This site on the CENP-V/GFA domain-containing protein from Endocarpon pusillum posed a problem of mixed chemistry. Its strands and loops put nonpolar side chains close to charged groups and backbone amides, and a binder had to cover the former without leaving the latter buried and unpaired.

Target sequence: MSSNQQNQDQEQQRAPSPTNQSTNTHENGDTSTSRSDQDEWKQRPPYQIHRSSDSFHAVWNGKCHCGKTRYQLSRDKPLAAKYCHCTTCQRLHGSPFQWAAIFHKTDINFTHGHHDLAWYDPSECTTRHKLPCKVSCAYCRTPIMDEGRNMILLFPTLIEGINSKEGREAFKPECHMFYSRRVVDIKDGVPKWDGINEESKRMDEDGNIIEDEHKKEGGEHEQKRQKT

Starting binder, 83 residues: RRRRRRSSSLDLHIFWIANLEVEYYKSKAEASKNKKDLKIVAEMIELKNALIEIMNSDDDDEDTDARFRRYLRRLIDLLSLPE

Computed backbone of the complex, before any changes:
Amino acid sequence: MSSNQQNQDQEQQRAPSPTNQSTNTHENGDTSTSRSDQDEWKQRPPYQIHRSSDSFHAVWNGKCHCGKTRYQLSRDKPLAAKYCHCTTCQRLHGSPFQWAAIFHKTDINFTHGHHDLAWYDPSECTTRHKLPCKVSCAYCRTPIMDEGRNMILLFPTLIEGINSKEGREAFKPECHMFYSRRVVDIKDGVPKWDGINEESKRMDEDGNIIEDEHKKEGGEHEQKRQKT
Amino acid sequence: RRRRRRSSSLDLHIFWIANLEVEYYKSKAEASKNKKDLKIVAEMIELKNALIEIMNSDDDDEDTDARFRRYLRRLIDLLSLPE
Repeated sequence: MSSNQQNQDQEQQRAPSPTNQSTNTHENGDTSTSRSDQDEWKQRPPYQIHRSSDSFHAVWNGKCHCGKTRYQLSRDKPLAAKYCHCTTCQRLHGSPFQWAAIFHKTDINFTHGHHDLAWYDPSECTTRHKLPCKVSCAYCRTPIMDEGRNMILLFPTLIEGINSKEGREAFKPECHMFYSRRVVDIKDGVPKWDGINEESKRMDEDGNIIEDEHKKEGGEHEQKRQKT
Repeated sequence: RRRRRRSSSLDLHIFWIANLEVEYYKSKAEASKNKKDLKIVAEMIELKNALIEIMNSDDDDEDTDARFRRYLRRLIDLLSLPE
């Protein structure tokens, strides 16, 4: 009877929870030999694993609340960071808005838990891996990222060191999107948009349209009465 | 034009992600100058612009919501094609 303590260590290090996802199984038929070939997408970014610092140079580390999902980021600043106030973000996160930082799928390296993730497709309301989708830790349900085809949206509150001056500066959002859907005013001096930035009207911090606003309701004042 | 879109049930989050992906493919196609890729990206951009136009319109009926969902599904399908 070998020491059980060593088994604990092994399980802590390596338990990519080896079984939880696989047991959900798949029954595709002929090979029935299992789902191995259907997991090919798990061998590509963002799920491709880099086991050596020579192949992946970590700048940031992130983890879920329970610590079973952990990852490294190789880019020192996201491509962009934004606050999204849309109602889908509010409902999916149970929060006033989503703080999201955009990275390429190749900028992340999971070090723990990459086989114990849960996927949710909000457009069909299914748990299949269909992009774009929400990815979370399967145990504690911490949202990890939104997965698109080439991009991932990470949530900076999972990044170790985010509360430091350096972290706040690196992940500083450049704008608020869908600010008309907000449940709270955010008076932070950051530009606010009625919809997607650059594709909608700017808003002030109290939620008034500006630019066409300048007191002018823009095309409102003349065309409005004839439109219907 | 500030009317709140009654499409609070529409998946604006998915549209946001799709929009990011269109910009990524646009940059790649422009850098490569591959004509097939540029043609596919042009279709993506037309769908994106139609979706933006719906989002910015004052129309707020079931037909408009159905068009948004239909166009978004088509855009997602185009984004899922192999490169």

Nothing was measured experimentally: all structures and binding effects are computational predictions. A script chose the mutations, and each design was built on and compared with the best so far, called the parent. Residues belong to the binder unless marked as the target's.

## Design 1: R1Y/S8Q/F15L/L79A

With R1Y/S8Q/F15L/L79A, the predicted complex was less stable than the parent's. In helix 1, L15 still lay against target I196, though leucine offers less surface than phenylalanine. In helix 3, position 79 lost its backbone hydrogen bond to target R149. Either could have mattered, while the two loop positions had little contact to lose.

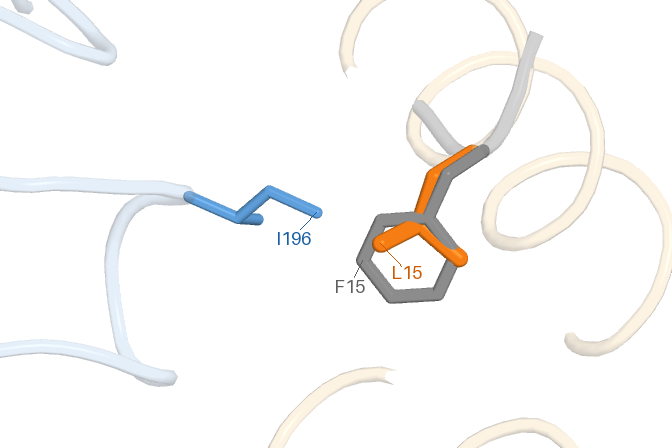
F15L beside target I196, with the old side chain gray, the new one orange and target residues blue. The close-ups each come from a single predicted structure, whose polar contacts are dashed; the text goes by what most predictions agree on, which may be fewer bonds.

## Design 2: R2F/F15Y/Y24G

R2F/F15Y/Y24G was predicted to be detrimental to binding. Y15 stayed on target I196 and added a hydrogen bond to target E199, but G24 gave up the ring that had covered target N150 and M151. Neighboring Y25 also lost its hold on target R149. Glycine both removes packing and favors helix fraying, making it the likeliest cause.

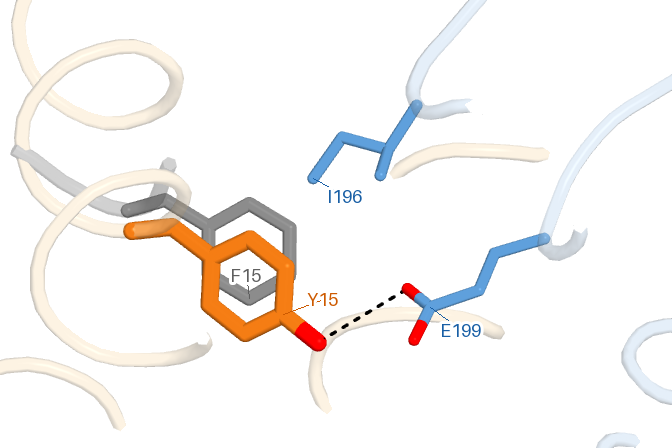
F15Y with target I196 and E199.

## Design 3: R2Y/R5W/W16Y/K48H

The computed consequence of R2Y/R5W/W16Y/K48H was a large loss, with no reliable placement of the binder. W16 had filled a mostly nonpolar pocket formed by target K82, C84, A100, L153 and M177, where a tyrosine hydroxyl might lack a partner. K48 in helix 2 had formed a salt bridge with target E199, which a largely neutral histidine would replace poorly.

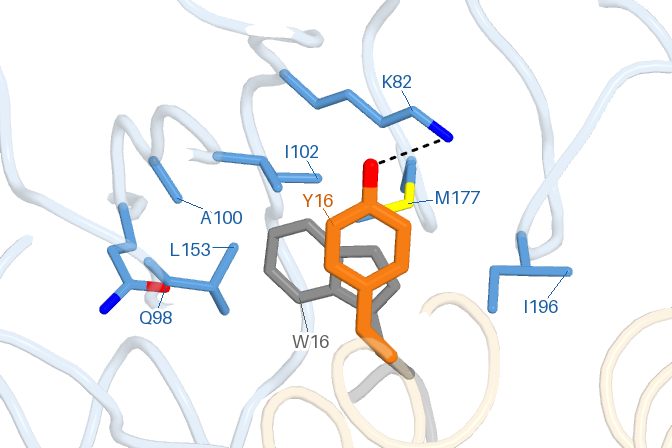
W16Y among target K82, A100, L153 and M177.

## Design 4: L10M/I17K

Carrying L10M/I17K, the modelled complex appeared far less stable, and its arrangement was uncertain. L10 had only grazed target T88, whereas I17 had rested on target P132 and D146. Even with an aspartate nearby, burying a lysine charge against the proline was probably costly.

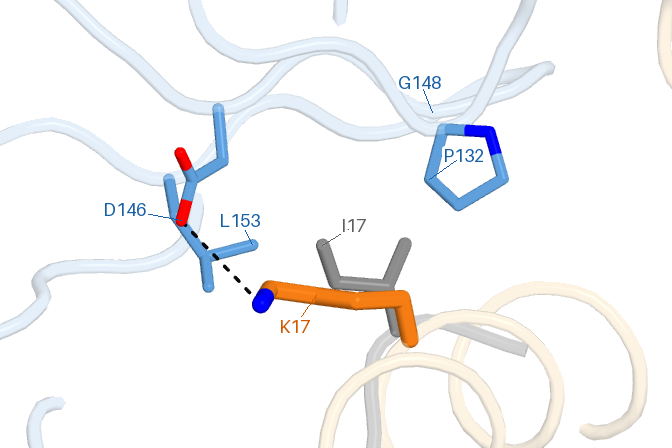
I17K near target P132, D146 and L153.

## Design 5: E21Y/Y24L

E21Y/Y24L was expected to harm binding severely, and no trustworthy pose emerged. E21 had accepted hydrogen bonds from the backbone of target R149, N150 and M151. A carboxylate suits such a run of amide NH groups, and tyrosine cannot reproduce that arrangement. Leucine at 24 also removed the ring beside this loop.

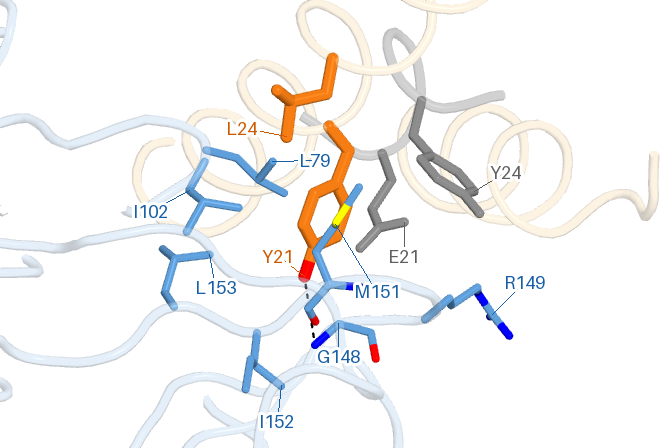
E21Y/Y24L near target G148, R149 and M151.

## Design 6: H13N/L20N

For H13N/L20N, the prediction was a large loss and an unresolved binding mode. H13 had touched target C86, T88 and C89 and hydrogen-bonded to target D146, while L20 had covered target I102. Two small polar amides, both weak helix formers, plausibly left these surfaces poorly filled.

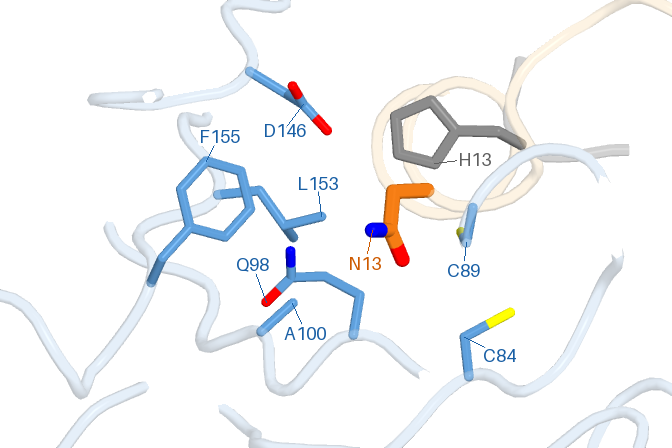
H13N near target C89, D146 and L153.

## Design 7: S9D/I14T/N56Q/I76W

With S9D/I14T/N56Q/I76W, the predicted complex was more stable than the parent's. D9 made a salt bridge with target R91 where serine had made no steady contact. W76 in helix 3 extended the packing from target P132 to L131, a good use of a broad ring. These gains apparently outweighed T14 leaving target P122 and Q56 losing a hydrogen bond to the target E199 backbone. All four mutations were carried forward.

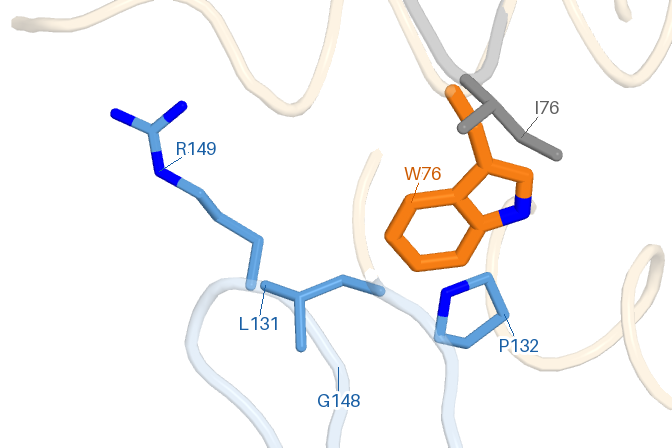
I76W with target L131 and P132.

## Design 8: S8V/H13Y/E21K/Y24W

S8V/H13Y/E21K/Y24W was predicted to be strongly detrimental, leaving the binder's position in doubt. K21 put a positive hydrogen-bond donor where the target's 149–151 backbone had been served by an acceptor. Larger rings at 13 and 24 may also have crowded their sites, so the blame could not be divided.

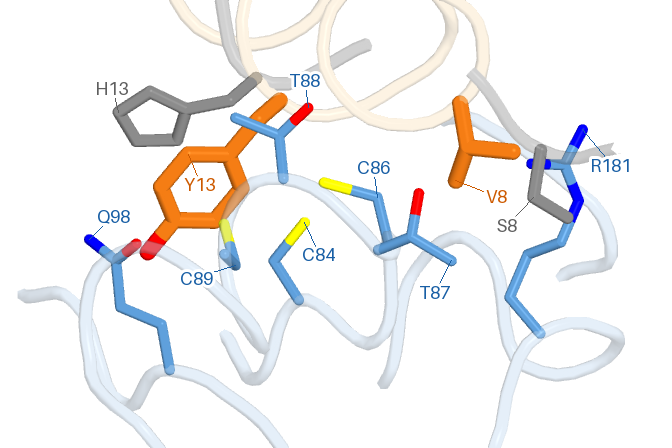
H13Y/S8V laid onto the parent's pose, near target C86, T88, C89 and R181.

## Design 9: E21D/W76L/L79I

The computed effect of E21D/W76L/L79I was a large loss, without a dependable pose. Aspartate kept the charge at 21 but is one methylene shorter, possibly too short to reach the target's backbone amides. Helix 3 changed too, losing the indole over target L131 and P132 and gaining a beta-branched residue beside target R149.

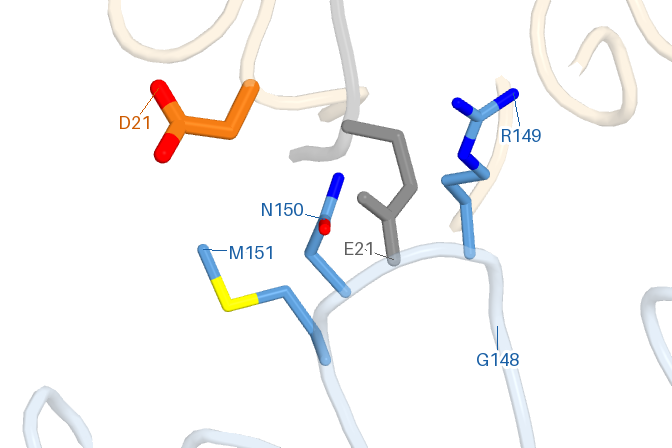
E21D laid onto the parent's pose, beside target G148, R149, N150 and M151.

## Design 10: D11W/M55L/L79Y

Carrying D11W/M55L/L79Y, the modelled complex appeared about as stable as the parent's. W11 leaned on target S123, and Y79 lay against target R149 while hydrogen-bonding to target N150. However, L55 in helix 2 largely withdrew from target F178, and L81 lost its backbone bond to target R149. Gains and losses may have cancelled, and the parent was kept.

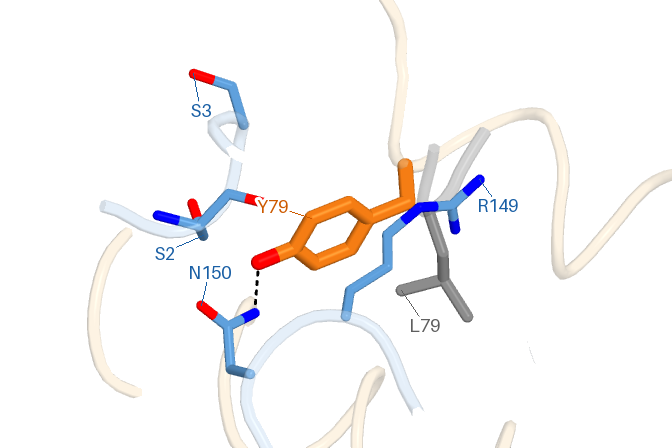
L79Y with target R149 and N150.

## Design 11: R1M/L10K/W16F

R1M/L10K/W16F was predicted to benefit binding. F16 kept target K82, L153 and M177 but no longer reached target C84, A100 or I196. Position 10 gained a backbone hydrogen bond to target T88, and M1 made no steady contact. The pocket therefore seemed to accept a smaller, wholly nonpolar ring, although the contacts did not clearly explain the gain. This became the parent.

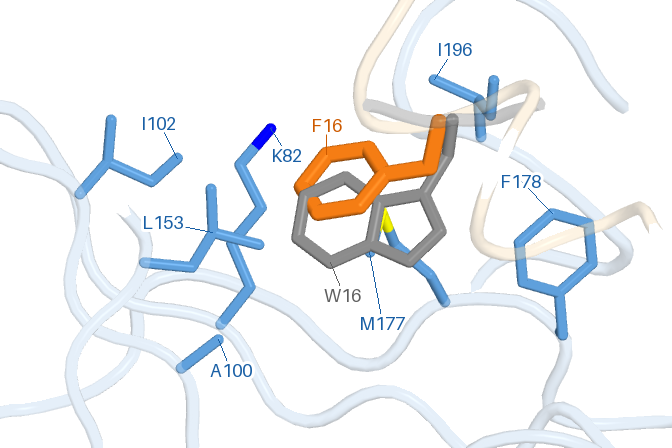
W16F among target K82, A100, L153, M177 and I196.

## Design 12: M1L/T14H/E21K/E53F

M1L/T14H/E21K/E53F brought a large predicted loss. K21 only touched target M151, and the hydrogen bonds to that loop's backbone were gone. The binder shifted, with H13 losing its bond to target D146 and F16 leaving target L153. H14 packed more widely, on target P122, S123 and P132, but apparently could not compensate. This suggested that E21 helped position the whole helix.

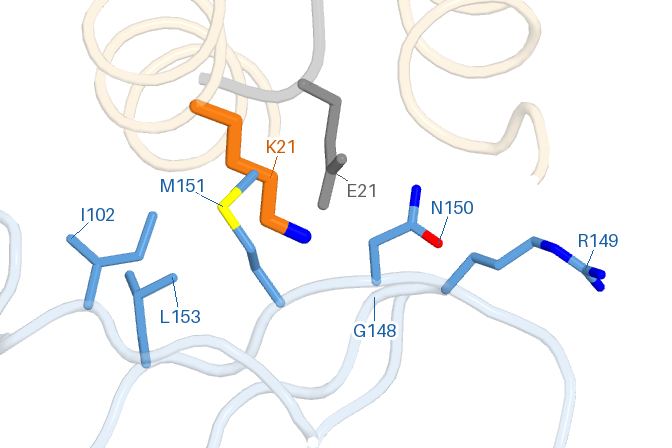
E21K beside target R149, N150 and M151.

## Design 13: Y24V/R69I

With Y24V/R69I, the predicted complex was less stable than the parent's. V24 still touched target N150 and M151 but fell short of target H104, which tyrosine had reached. In helix 3, I69 could not replace the arginine's hydrogen bond to the target S123 backbone. Both mutations removed reach, and either could have caused the decline.

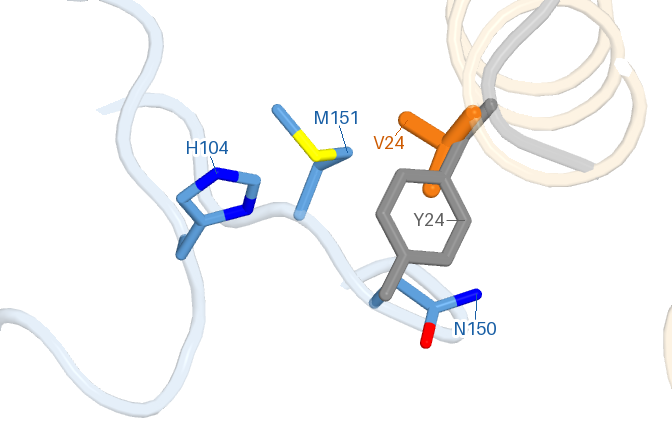
Y24V with target H104, N150 and M151.

## Design 14: R4K/E53S

R4K/E53S was expected to be neutral for binding, so the parent stayed. K4 dropped the arginine's contact with target R181, and a salt bridge between E83 and target R149 disappeared. Position 53 had no steady contact before or after. Contacts made by the flexible chain ends seemed to be worth little here.

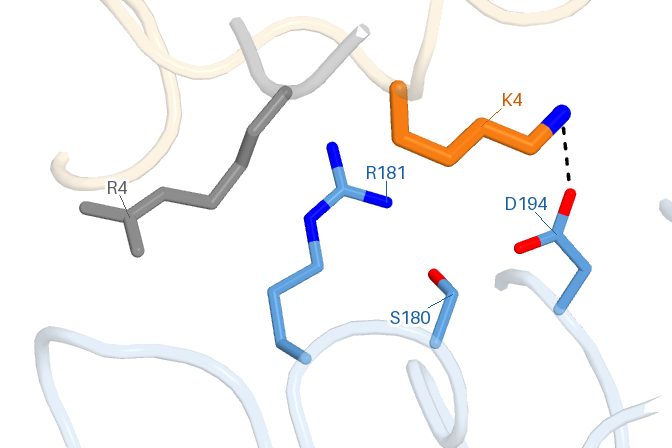
R4K near target S180 and R181.

## Design 15: H13R/D58N/R73M/L81A

The computed consequence of H13R/D58N/R73M/L81A was a loss. R13 formed a salt bridge with target D146 but also sat near the like charge of target K134, and it left target C86 and C89 as the pose shifted. M73 gave up the salt bridge to target E124, and position 81 lost its backbone bond to target R149. The new ion pair probably did not cover these costs.

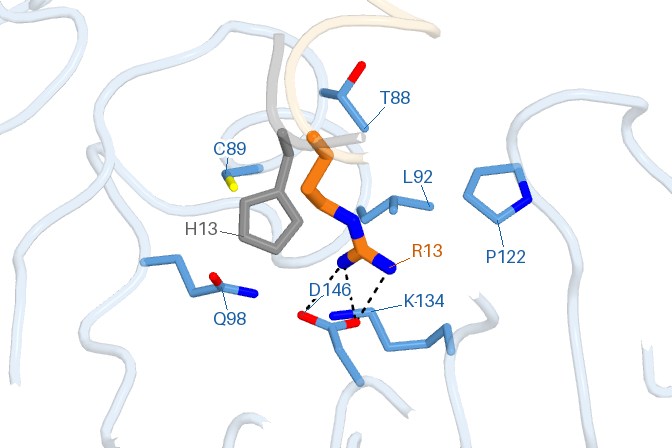
H13R with target T88, K134 and D146.

## Design 16: R5I/H13M

Carrying R5I/H13M, the modelled complex appeared more stable than the parent's. M13 gave up the histidine's hydrogen bond and its contacts around target C86, packing instead against target P122, P132, C133 and D146. A flexible, uncharged chain may fit this recess better than the polar or charged residues tried. I5 also settled on target T87, and D11 gained a hydrogen bond to target S123, so methionine could not take sole credit. Both mutations were kept.

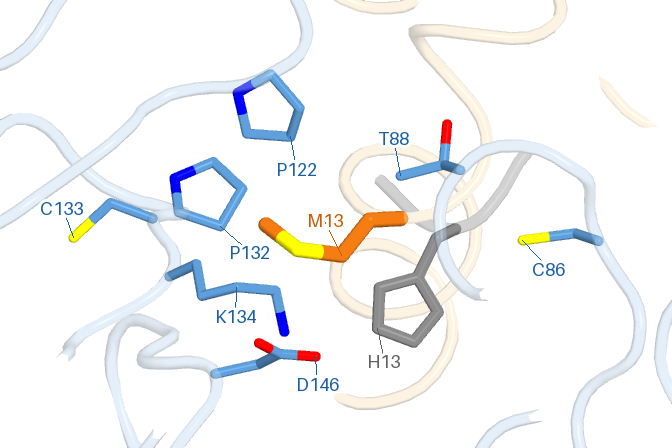
H13M with target P122, P132, C133 and D146.

## Design 17: D9Y/K10E/I52Y/E83A

D9Y/K10E/I52Y/E83A was predicted to be very harmful, and the binder could not be placed with confidence. Y9 removed the charge that had paired with target R181 in this parent. E10 introduced an acid near the loop carrying target E124, and Y52 added bulk where isoleucine had rested on target E199. Any of these might have contributed.

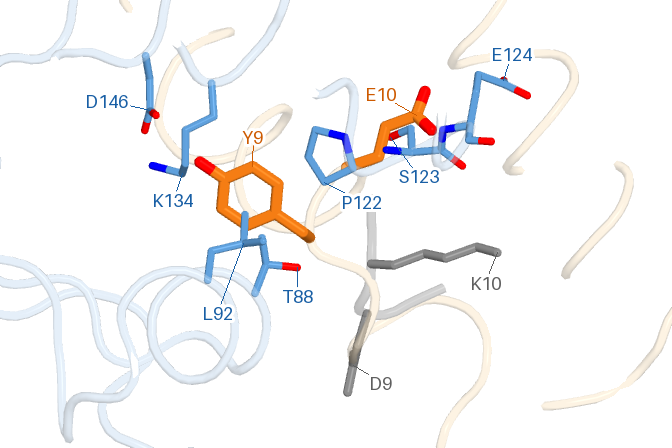
D9Y/K10E laid onto the parent's pose, near target T88, S123 and E124.

## Design 18: I17V/E21D

For I17V/E21D, the prediction was a large loss. The binder adopted a different pose, in which V17 had no steady contact and D21 had left the target's 149–151 loop for a salt bridge with target R91 and a backbone bond to target T88. Both mutations removed just one carbon, suggesting that side-chain length mattered at one or both positions.

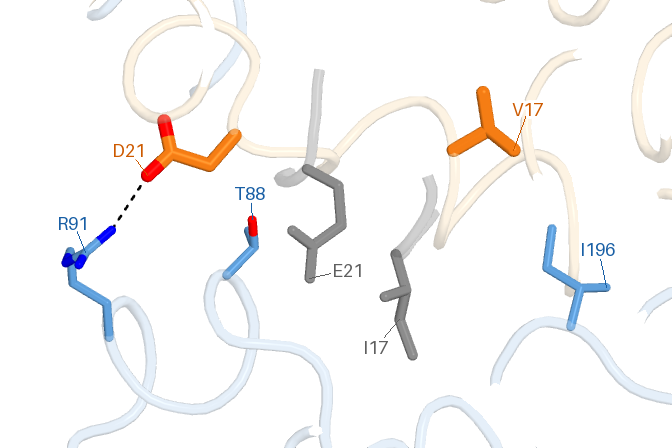
E21D/I17V with the old binder laid onto the new pose, near target T88, R91 and I196.

## What the predictions favor

The best was design 16, carrying R1M/R5I/S9D/L10K/H13M/I14T/W16F/N56Q/I76W. Its modelled interface was confident, and it was predicted to bind far better than the starting design.

Final sequence: MRRRIRSSDKDLMTFFIANLEVEYYKSKAEASKNKKDLKIVAEMIELKNALIEIMQSDDDDEDTDARFRRYLRRLWDLLSLPE

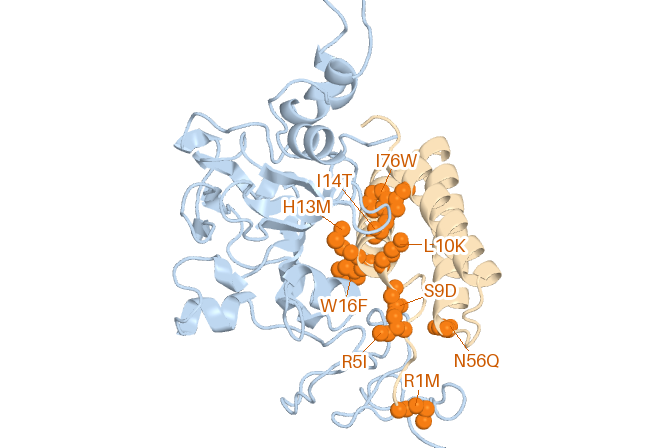
The whole final complex, with the target pale blue, the binder pale orange and side chains that differ from the start as orange spheres.

Helix 1 carried most of the interface. The predictions favored glutamate at 21, long enough to reach the backbone of target R149, N150 and M151, with tyrosine at 24 covering target H104, N150 and M151. Every design that replaced either fared worse, drastically so for 21, although other mutations always came along.

Along the same helix, they favored nonpolar side chains: leucine at 12 and phenylalanine at 15 near target F178, methionine at 13 and isoleucine at 17 on target P132, phenylalanine at 16 against target L153 and M177, and leucine at 20 on target I102. Support came from W76 over target L131 and P132, an acid at 9 near a target arginine, and K48 and R73 paired with target E199 and E124.

The modelled results argued against shortening or reversing the charge at 21, shrinking 17 or 24, and putting charge or extra polarity at 13, 16, 17 or 20. Additional contacts around the rim did not, by themselves, mean a better predicted complex.